# Fitting a nanobody to a helical patch on a DUF4326 protein

A phenylalanine sits on a helix of our target, a DUF4326 domain-containing protein from Cyanophyceae. It lies among methionine, alanine and tyrosine side chains, with charged residues around the edges of the patch. The binder is a 112-residue nanobody. All structures and binding effects here are computed rather than measured, and they may be mistaken.

Target: MIKVSNGYIVGWDAGHYIGRAGKGKKGSALANPFKLADTSNSEERDRVIAKYRRWLWQKIQEKDAAVMAELFYLKEQAIANELNLLCFCKQPTREVACHGDVIKSCLEWMIK

Starting nanobody: EVQLVESGGGLVQAGGSLRLSCVASGITVESSMIAWYRQPPGNERDWVATIFDGNTGYADSVKGRFTVSRDNAKNTLYLQMNSLEPEDTATYYCWDAFRGIWGQGTLVTVSS

A model of the two together, with the target as the first chain:
Amino acid sequence: MIKVSNGYIVGWDAGHYIGRAGKGKKGSALANPFKLADTSNSEERDRVIAKYRRWLWQKIQEKDAAVMAELFYLKEQAIANELNLLCFCKQPTREVACHGDVIKSCLEWMIK
Amino acid sequence: EVQLVESGGGLVQAGGSLRLSCVASGITVESSMIAWYRQPPGNERDWVATIFDGNTGYADSVKGRFTVSRDNAKNTLYLQMNSLEPEDTATYYCWDAFRGIWGQGTLVTVSS
């Protein structure tokens, strides 16, 4: 089982951080390089997530060593245990699209 | 049976160099994705470097100091570690990402 959760809600020790370096966190190779100007704008968010999906696919096609290593590491954790991908975006009261959803879909495809 | 055996660890003074080896059996390193991880005392395993299909990737903390390479004839990976710092003290593991298999590790201690 793979989940995408907000680290502020579930705790930053509850899973694998997938965000950018900063605020005492090591950056993930899977961090979203596309910034969202208005966090409440769902159309902008959907466009940013679409850019991220294309970017991740390009990294996989390039056989980027850091991205591929992290994806396979997470795949093995998801097979062995429940995997919790930690981001800043998810909210308990509403659905929020996140680059973690793209990573989750990719890992689920790799497991099949 | 797939097996990875690390060697070359030891005690070294800060600023020194060390080369680790990872000898594989039951797989061909050329056709696999092999990563180096390290586990500092009392901490989780951290990714260090990966080689995959001729591409290499490095953690930010080791870029410019560490070089991963392989010798296909000897079915062996190497990690050349230069300009070592006390923070590099850890047990170093090689990991076959495609099979999810770890070696037993080799200890590197960097004295100040």

Positions are numbered sequentially along each chain, without an antibody numbering scheme. That phenylalanine is the target's F72, and the starting binder surrounds it with M33, W95, A97 and F98. The binder's CDR2 loop lies against target residues from E62 to A69, while its framework reaches K26, A66 and Y73. Each design below is made from, and compared with, the best so far, called the incumbent.

1. What does G57Y do in CDR2, where the binder's glycine grazes the target's A65? Computed binding goes down sharply, and the model cannot place the binder with confidence. A tyrosine ring may be too much to fit beside the helix, or the loop may need glycine's backbone freedom.

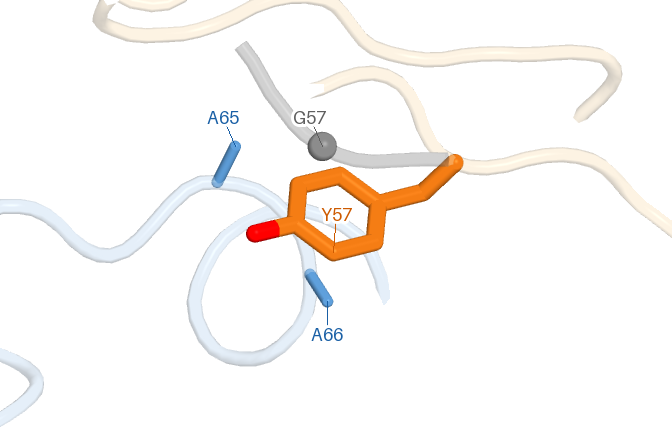
G57Y beside the target's A65 and A66, with the old residue in gray, the new one in orange and target residues in blue. Only one of the repeated predictions is pictured each time, with dashes for its possible hydrogen bonds; the text counts only contacts that most of the models share.

2. How does F52D fare, replacing a CDR2 ring that rests on the target's K63 and M68? The swap is predicted to be severely damaging, leaving no reliable pose. Aspartate could in principle pair with the lysine, but it probably cannot replace the nonpolar surface that covers the methionine.

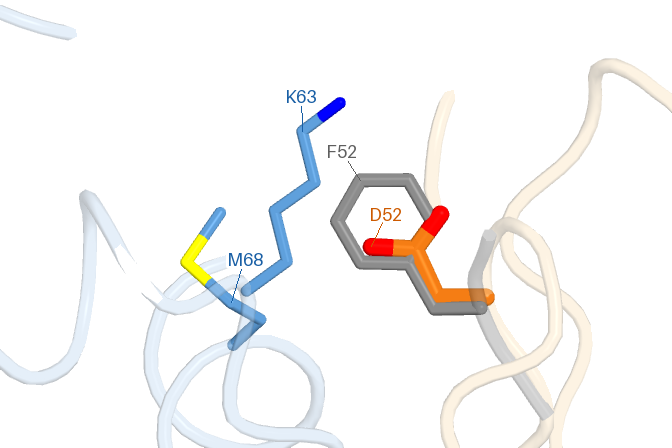
F52D near the target's K63 and M68, with the variant laid onto the earlier design's pose.

3. What about F98Y/G100S in CDR3, where F98 leans on the target's F72 and G100 only brushes its E76? The pair is predicted to be advantageous and becomes the incumbent. Y98 keeps the contact with F72 and S100 now sits against E76, although the binder's M33 loses touch with the target's A69. A small polar side chain plausibly suits the glutamate, but the swaps come together, so neither can claim the gain.

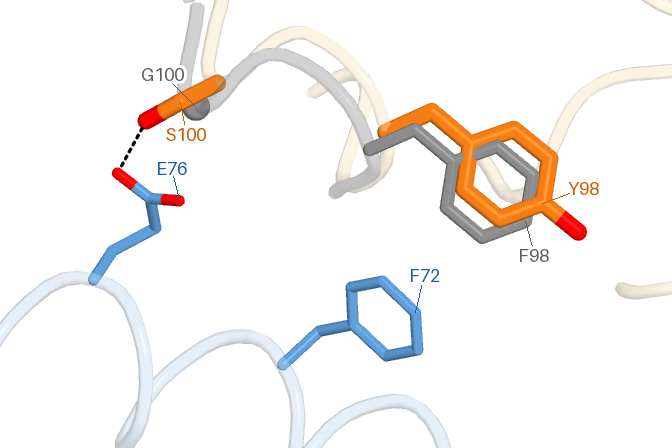
F98Y/G100S with the target's F72 and E76.

4. What happens with T50S/T56N in CDR2? The binder's T50 nestles against the target's A65 and A69, while T56 skims A65. The design is predicted to destabilize the complex greatly, and no dependable pose emerges. Losing T50's methyl group could loosen the fit over the alanines, though this design cannot separate the two swaps.

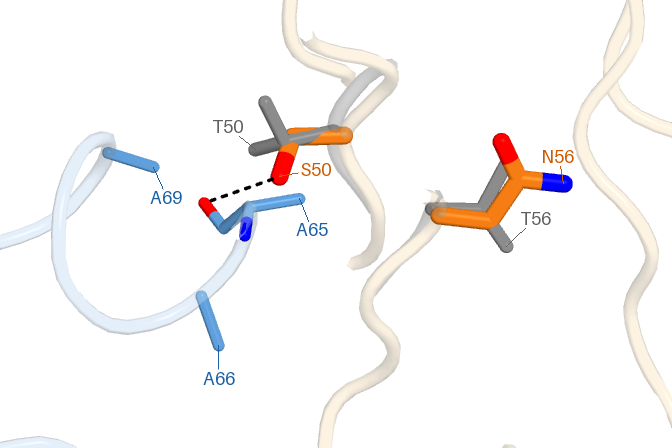
T50S/T56N with the target's A65, A66 and A69.

5. How does the interface respond to M33Y in CDR1, where the methionine lies across the target's M68 and F72? Computed binding drops steeply, and the binder's placement becomes uncertain. Methionine can bend to follow its neighbors, whereas a broad, rigid ring likely crowds them.

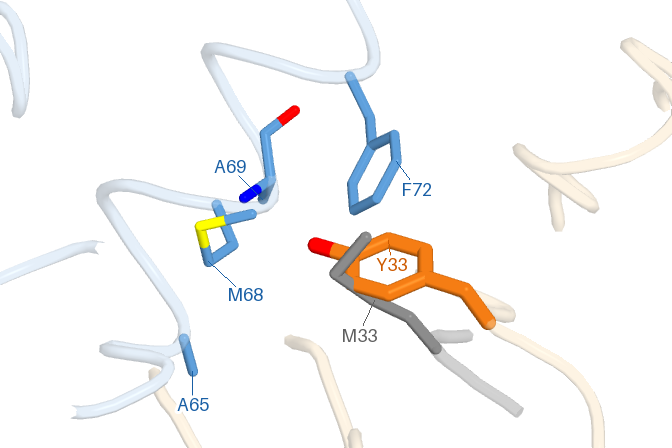
M33Y with the target's A65, M68, A69 and F72.

6. What comes of Y98Q, which removes a CDR3 ring lying on the target's F72? It is predicted to be tolerated, with no clear gain, so Y98 stays. Glutamine still contacts F72, suggesting that this position need not be aromatic. Elsewhere, the binder's W47 reaches the target's A69, and W95 touches and hydrogen-bonds to E76, while S100 loses its packing there.

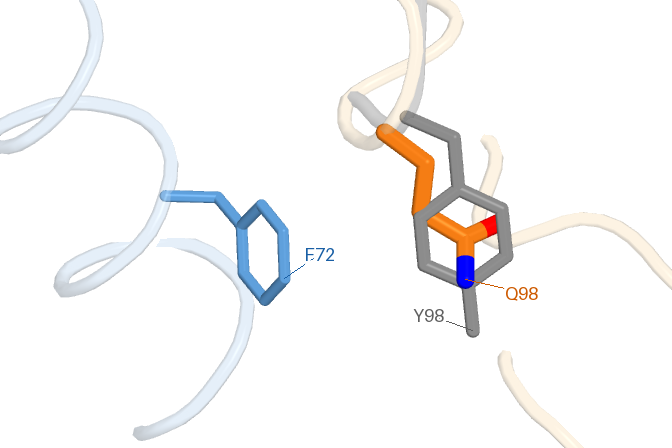
Y98Q beside the target's F72.

7. Where does M33L lead, at the binder position that meets the target's M68 and F72? Computed binding is essentially unchanged, and the incumbent keeps its methionine. Leucine holds both contacts and adds A69. A nonpolar side chain of similar size seems to do the same job, and the added contact brings no evident benefit.

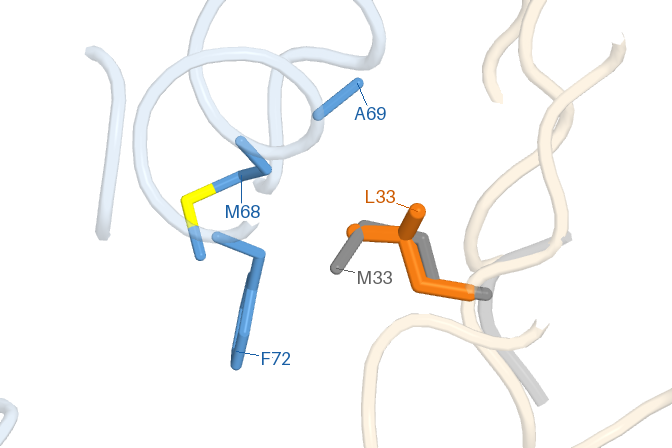
M33L with the target's M68, A69 and F72.

8. What does T50S do by itself, where the binder's threonine covers the target's A65 and A69? It is predicted to be heavily damaging, with no trustworthy pose. This swap alone could therefore account for design 4, leaving the effect of T56N unknown. Serine keeps the hydroxyl but lacks the methyl, which probably fills space over the two small alanines.

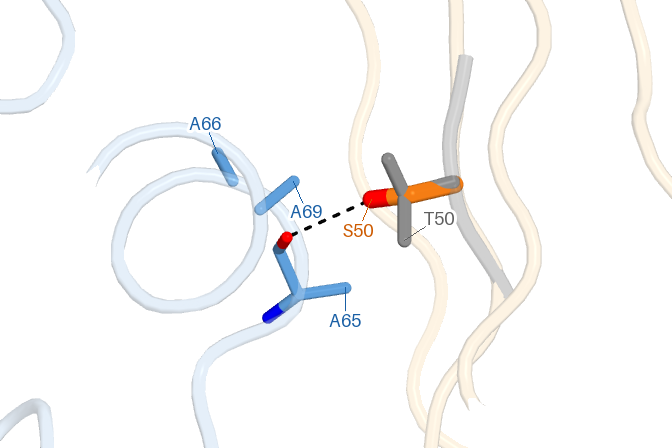
T50S with the target's A65, A66 and A69.

9. What is the effect of I34L, at a CDR1 position with no lasting contact with the target? The swap is predicted to stabilize the complex and joins the incumbent. L34 makes no steady contact either, but the binder's W95 now lies against the target's E76, and both W95 and W102 hydrogen-bond to it. Repacking within the nanobody may reposition these tryptophans. The explanation is tentative, since design 6 gains the same W95 contacts without a predicted improvement.

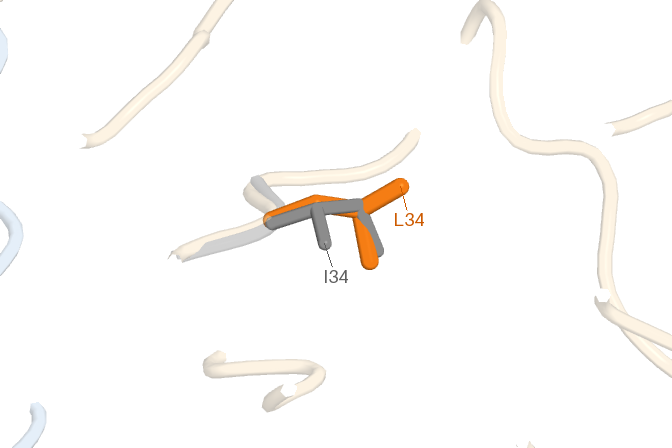
I34L, with no target residue close enough to be drawn.

10. With L34 next door, how does M33L behave where the methionine still touches the target's M68 and F72? It is again predicted to be tolerated but no better, and M33 remains. Leucine once more contacts M68, A69 and F72, so the two side chains look interchangeable in both backgrounds.

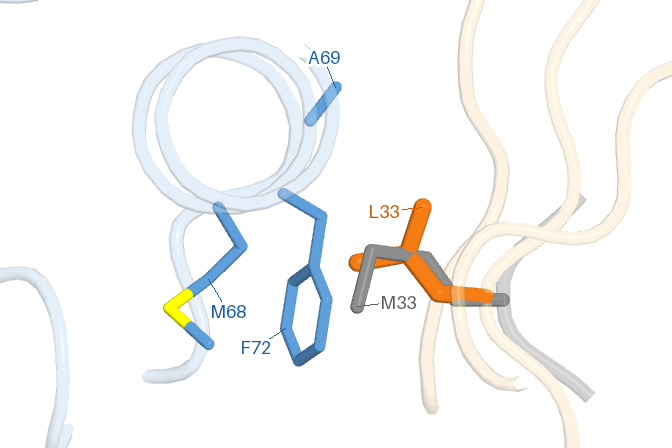
M33L in the L34 background, with the target's M68, A69 and F72.

11. How does F52E play out, replacing the binder's ring on the target's K63 and M68? Computed binding goes down, and the swap is dropped. E52 forms a salt bridge with K63 but gives up M68. The binder's D53 also stops packing against K63, and N55 loses its hydrogen bonds to the backbone of the target's E62 and K63. Glutamate's longer reach may explain why it fares less badly than aspartate, but the charge pair apparently does not repay these losses.

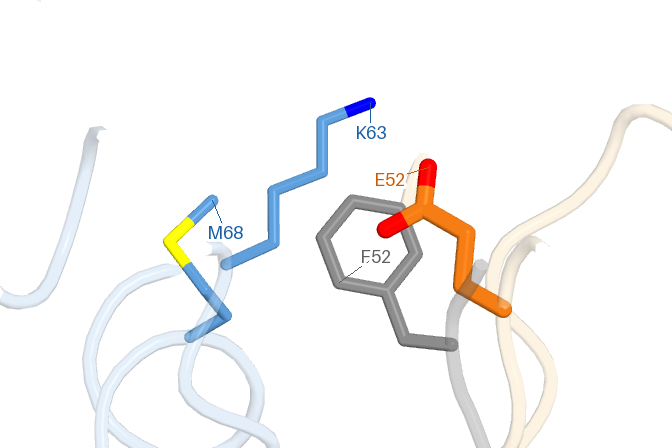
F52E with the target's K63 and M68.

12. What follows from M33A/D53S? The binder's M33 contacts the target's M68 and F72, and D53 lies against K63 in a salt bridge. Predicted binding falls a long way, and the model settles on no convincing pose. Alanine would leave a nonpolar gap and serine would remove the charge pair, so either or both could be responsible.

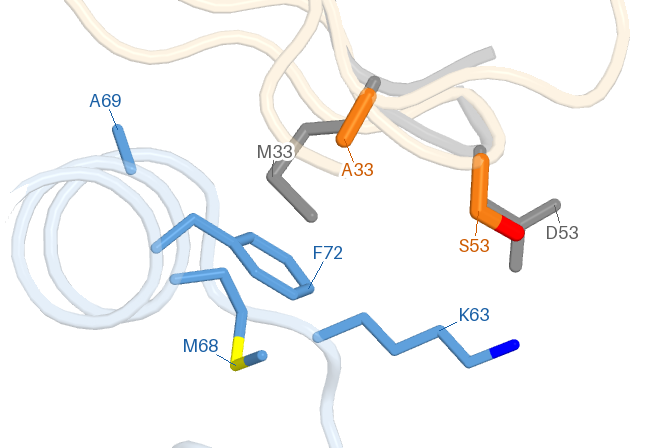
M33A/D53S with the target's K63, M68, A69 and F72.

13. What does G57S make of the spot where the binder's glycine just meets the target's A65? The swap is predicted to destabilize the complex badly, and the pose is unreliable. Even a small side chain seems unwelcome, so tyrosine's bulk is unlikely to be the whole story in design 1.

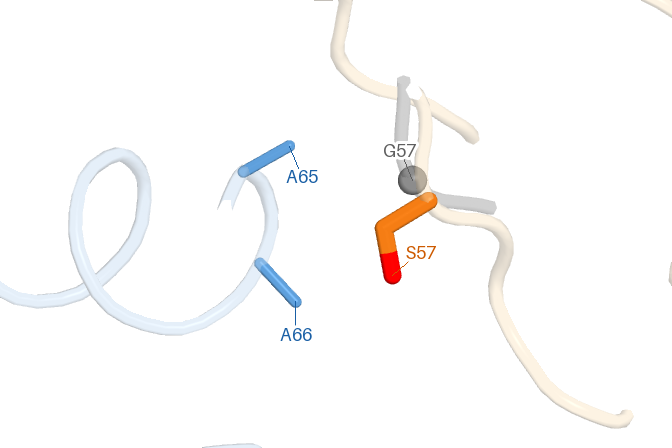
G57S beside the target's A65 and A66.

14. And G57E, which brings a charge to that same light contact with the target's A65? This too is predicted to be very damaging, with no credible placement. The target's nearby D64 might repel glutamate, but aromatic, small polar and acidic replacements all fare poorly. The simpler inference is that the position has no room for a side chain, or needs a backbone shape that glycine allows.

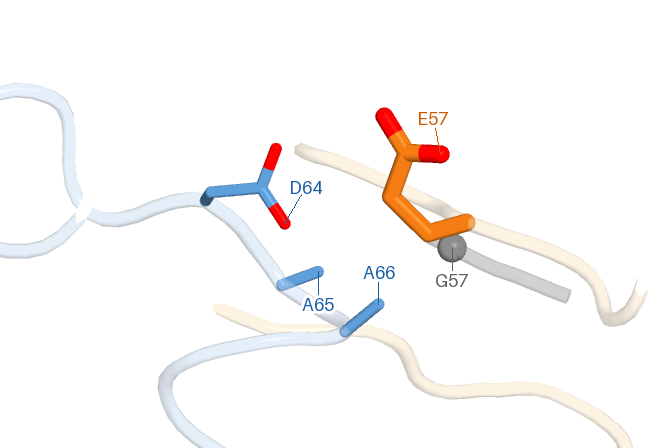
G57E with the target's D64, A65 and A66.

15. How does A97V/S100A work out in CDR3? The binder's A97 touches the target's F72, and in the incumbent S100 both contacts and hydrogen-bonds to E76. The pair is predicted to be damaging and is set aside. V97 stays on F72, but A100 has no hydroxyl to offer and hardly reaches E76. The binder's Y98 gains M68, while M33 loses F72, T50 loses A69 and F52 loses M68. The larger valine may nudge the binder out of position, though its effect cannot be separated from the lost hydrogen bond.

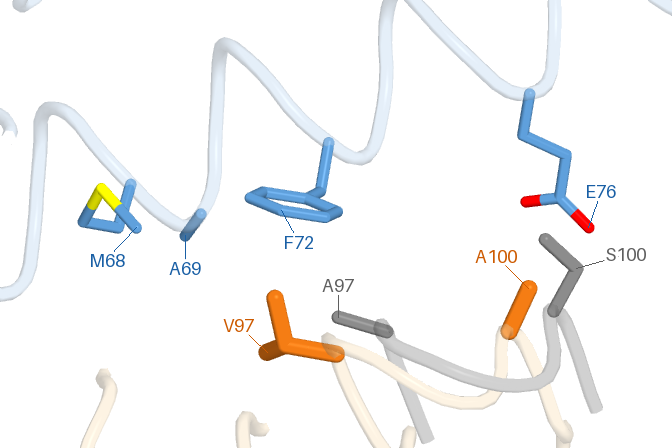
A97V/S100A with the target's M68, A69, F72 and E76.

16. What does D53F do at the CDR2 aspartate that rests on, and forms a salt bridge with, the target's K63? Computed binding goes down by a wide margin. The ring still lies against the lysine, but the salt bridge is gone. Contact alone appears to be a poor substitute for complementary charge here.

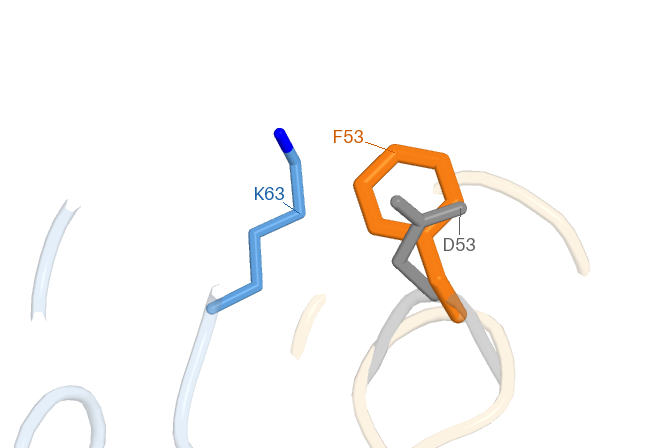
D53F beside the target's K63.

17. How does F52L compare with the binder's phenylalanine on the target's K63 and M68? It is predicted to be advantageous and is carried forward. Leucine retains both contacts, while the binder's D53 stops packing on K63 but keeps its salt bridge. Set beside the two acidic swaps, this suggests that the position wants a nonpolar side chain and needs no ring. The contacts do not show why leucine comes out ahead.

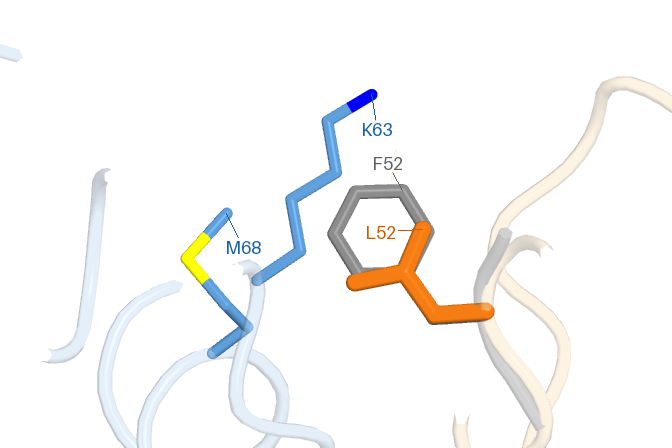
F52L with the target's K63 and M68.

18. What results from M33I/W95H? The binder's M33 contacts the target's M68 and F72, while W95 in CDR3 spans F72, Y73 and E76 and hydrogen-bonds to the glutamate. The pair is predicted to destabilize the complex severely and is not kept. I33 retains only F72, and H95 makes no consistent contact with the target. Histidine is probably too small to cover tryptophan's ground, but the loss of M68 at position 33 may also contribute.

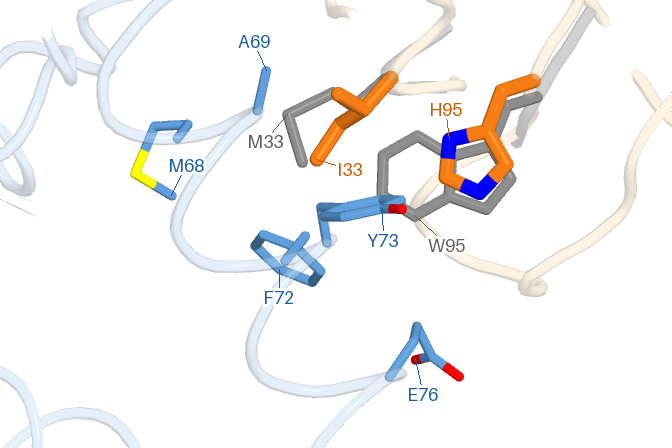
M33I/W95H with the target's M68, A69, F72, Y73 and E76.

The overall best is design 17, which carries I34L/F52L/F98Y/G100S. Its computed binding is far better than that of the starting nanobody, and its interface is modelled with confidence.

Final nanobody: EVQLVESGGGLVQAGGSLRLSCVASGITVESSMLAWYRQPPGNERDWVATILDGNTGYADSVKGRFTVSRDNAKNTLYLQMNSLEPEDTATYYCWDAYRSIWGQGTLVTVSS

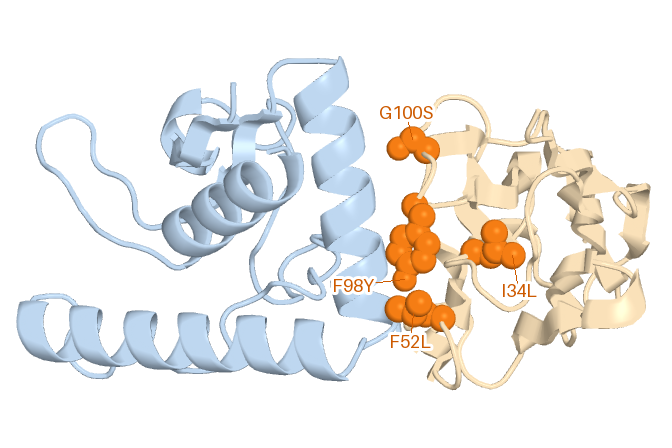
The whole final complex, with the target in pale blue, the binder in pale orange and the side chains that differ from the start as orange spheres.

For this target, the predictions favor a closely fitted nonpolar center. At binder position 33, methionine or leucine covers the target's M68 and F72, and at 52, leucine is the preferred partner for K63 and M68. T50 should keep its methyl over A65 and A69, and position 57 should stay glycine. W95 and A97 are worth retaining against F72, although each is changed only alongside another swap, while position 98 accepts tyrosine or glutamine. In the framework, Y37 and W102 meet the target's Y73 and W47 meets A66 and A69, but no swap tests them.

Around that center, the predictions favor well-placed polar partners. The binder's D53 pairs with the target's K63, N55 hydrogen-bonds to the backbone of E62 and K63, and D46 pairs with K26, though only D53 is tested. The target's E76 takes hydrogen bonds from W95, S100 and W102, an arrangement that leucine at binder position 34 may support from behind. The swaps to avoid are an acid at 52, tyrosine at 33, serine at 50, a side chain at 57, and trading the charge at 53 for a ring.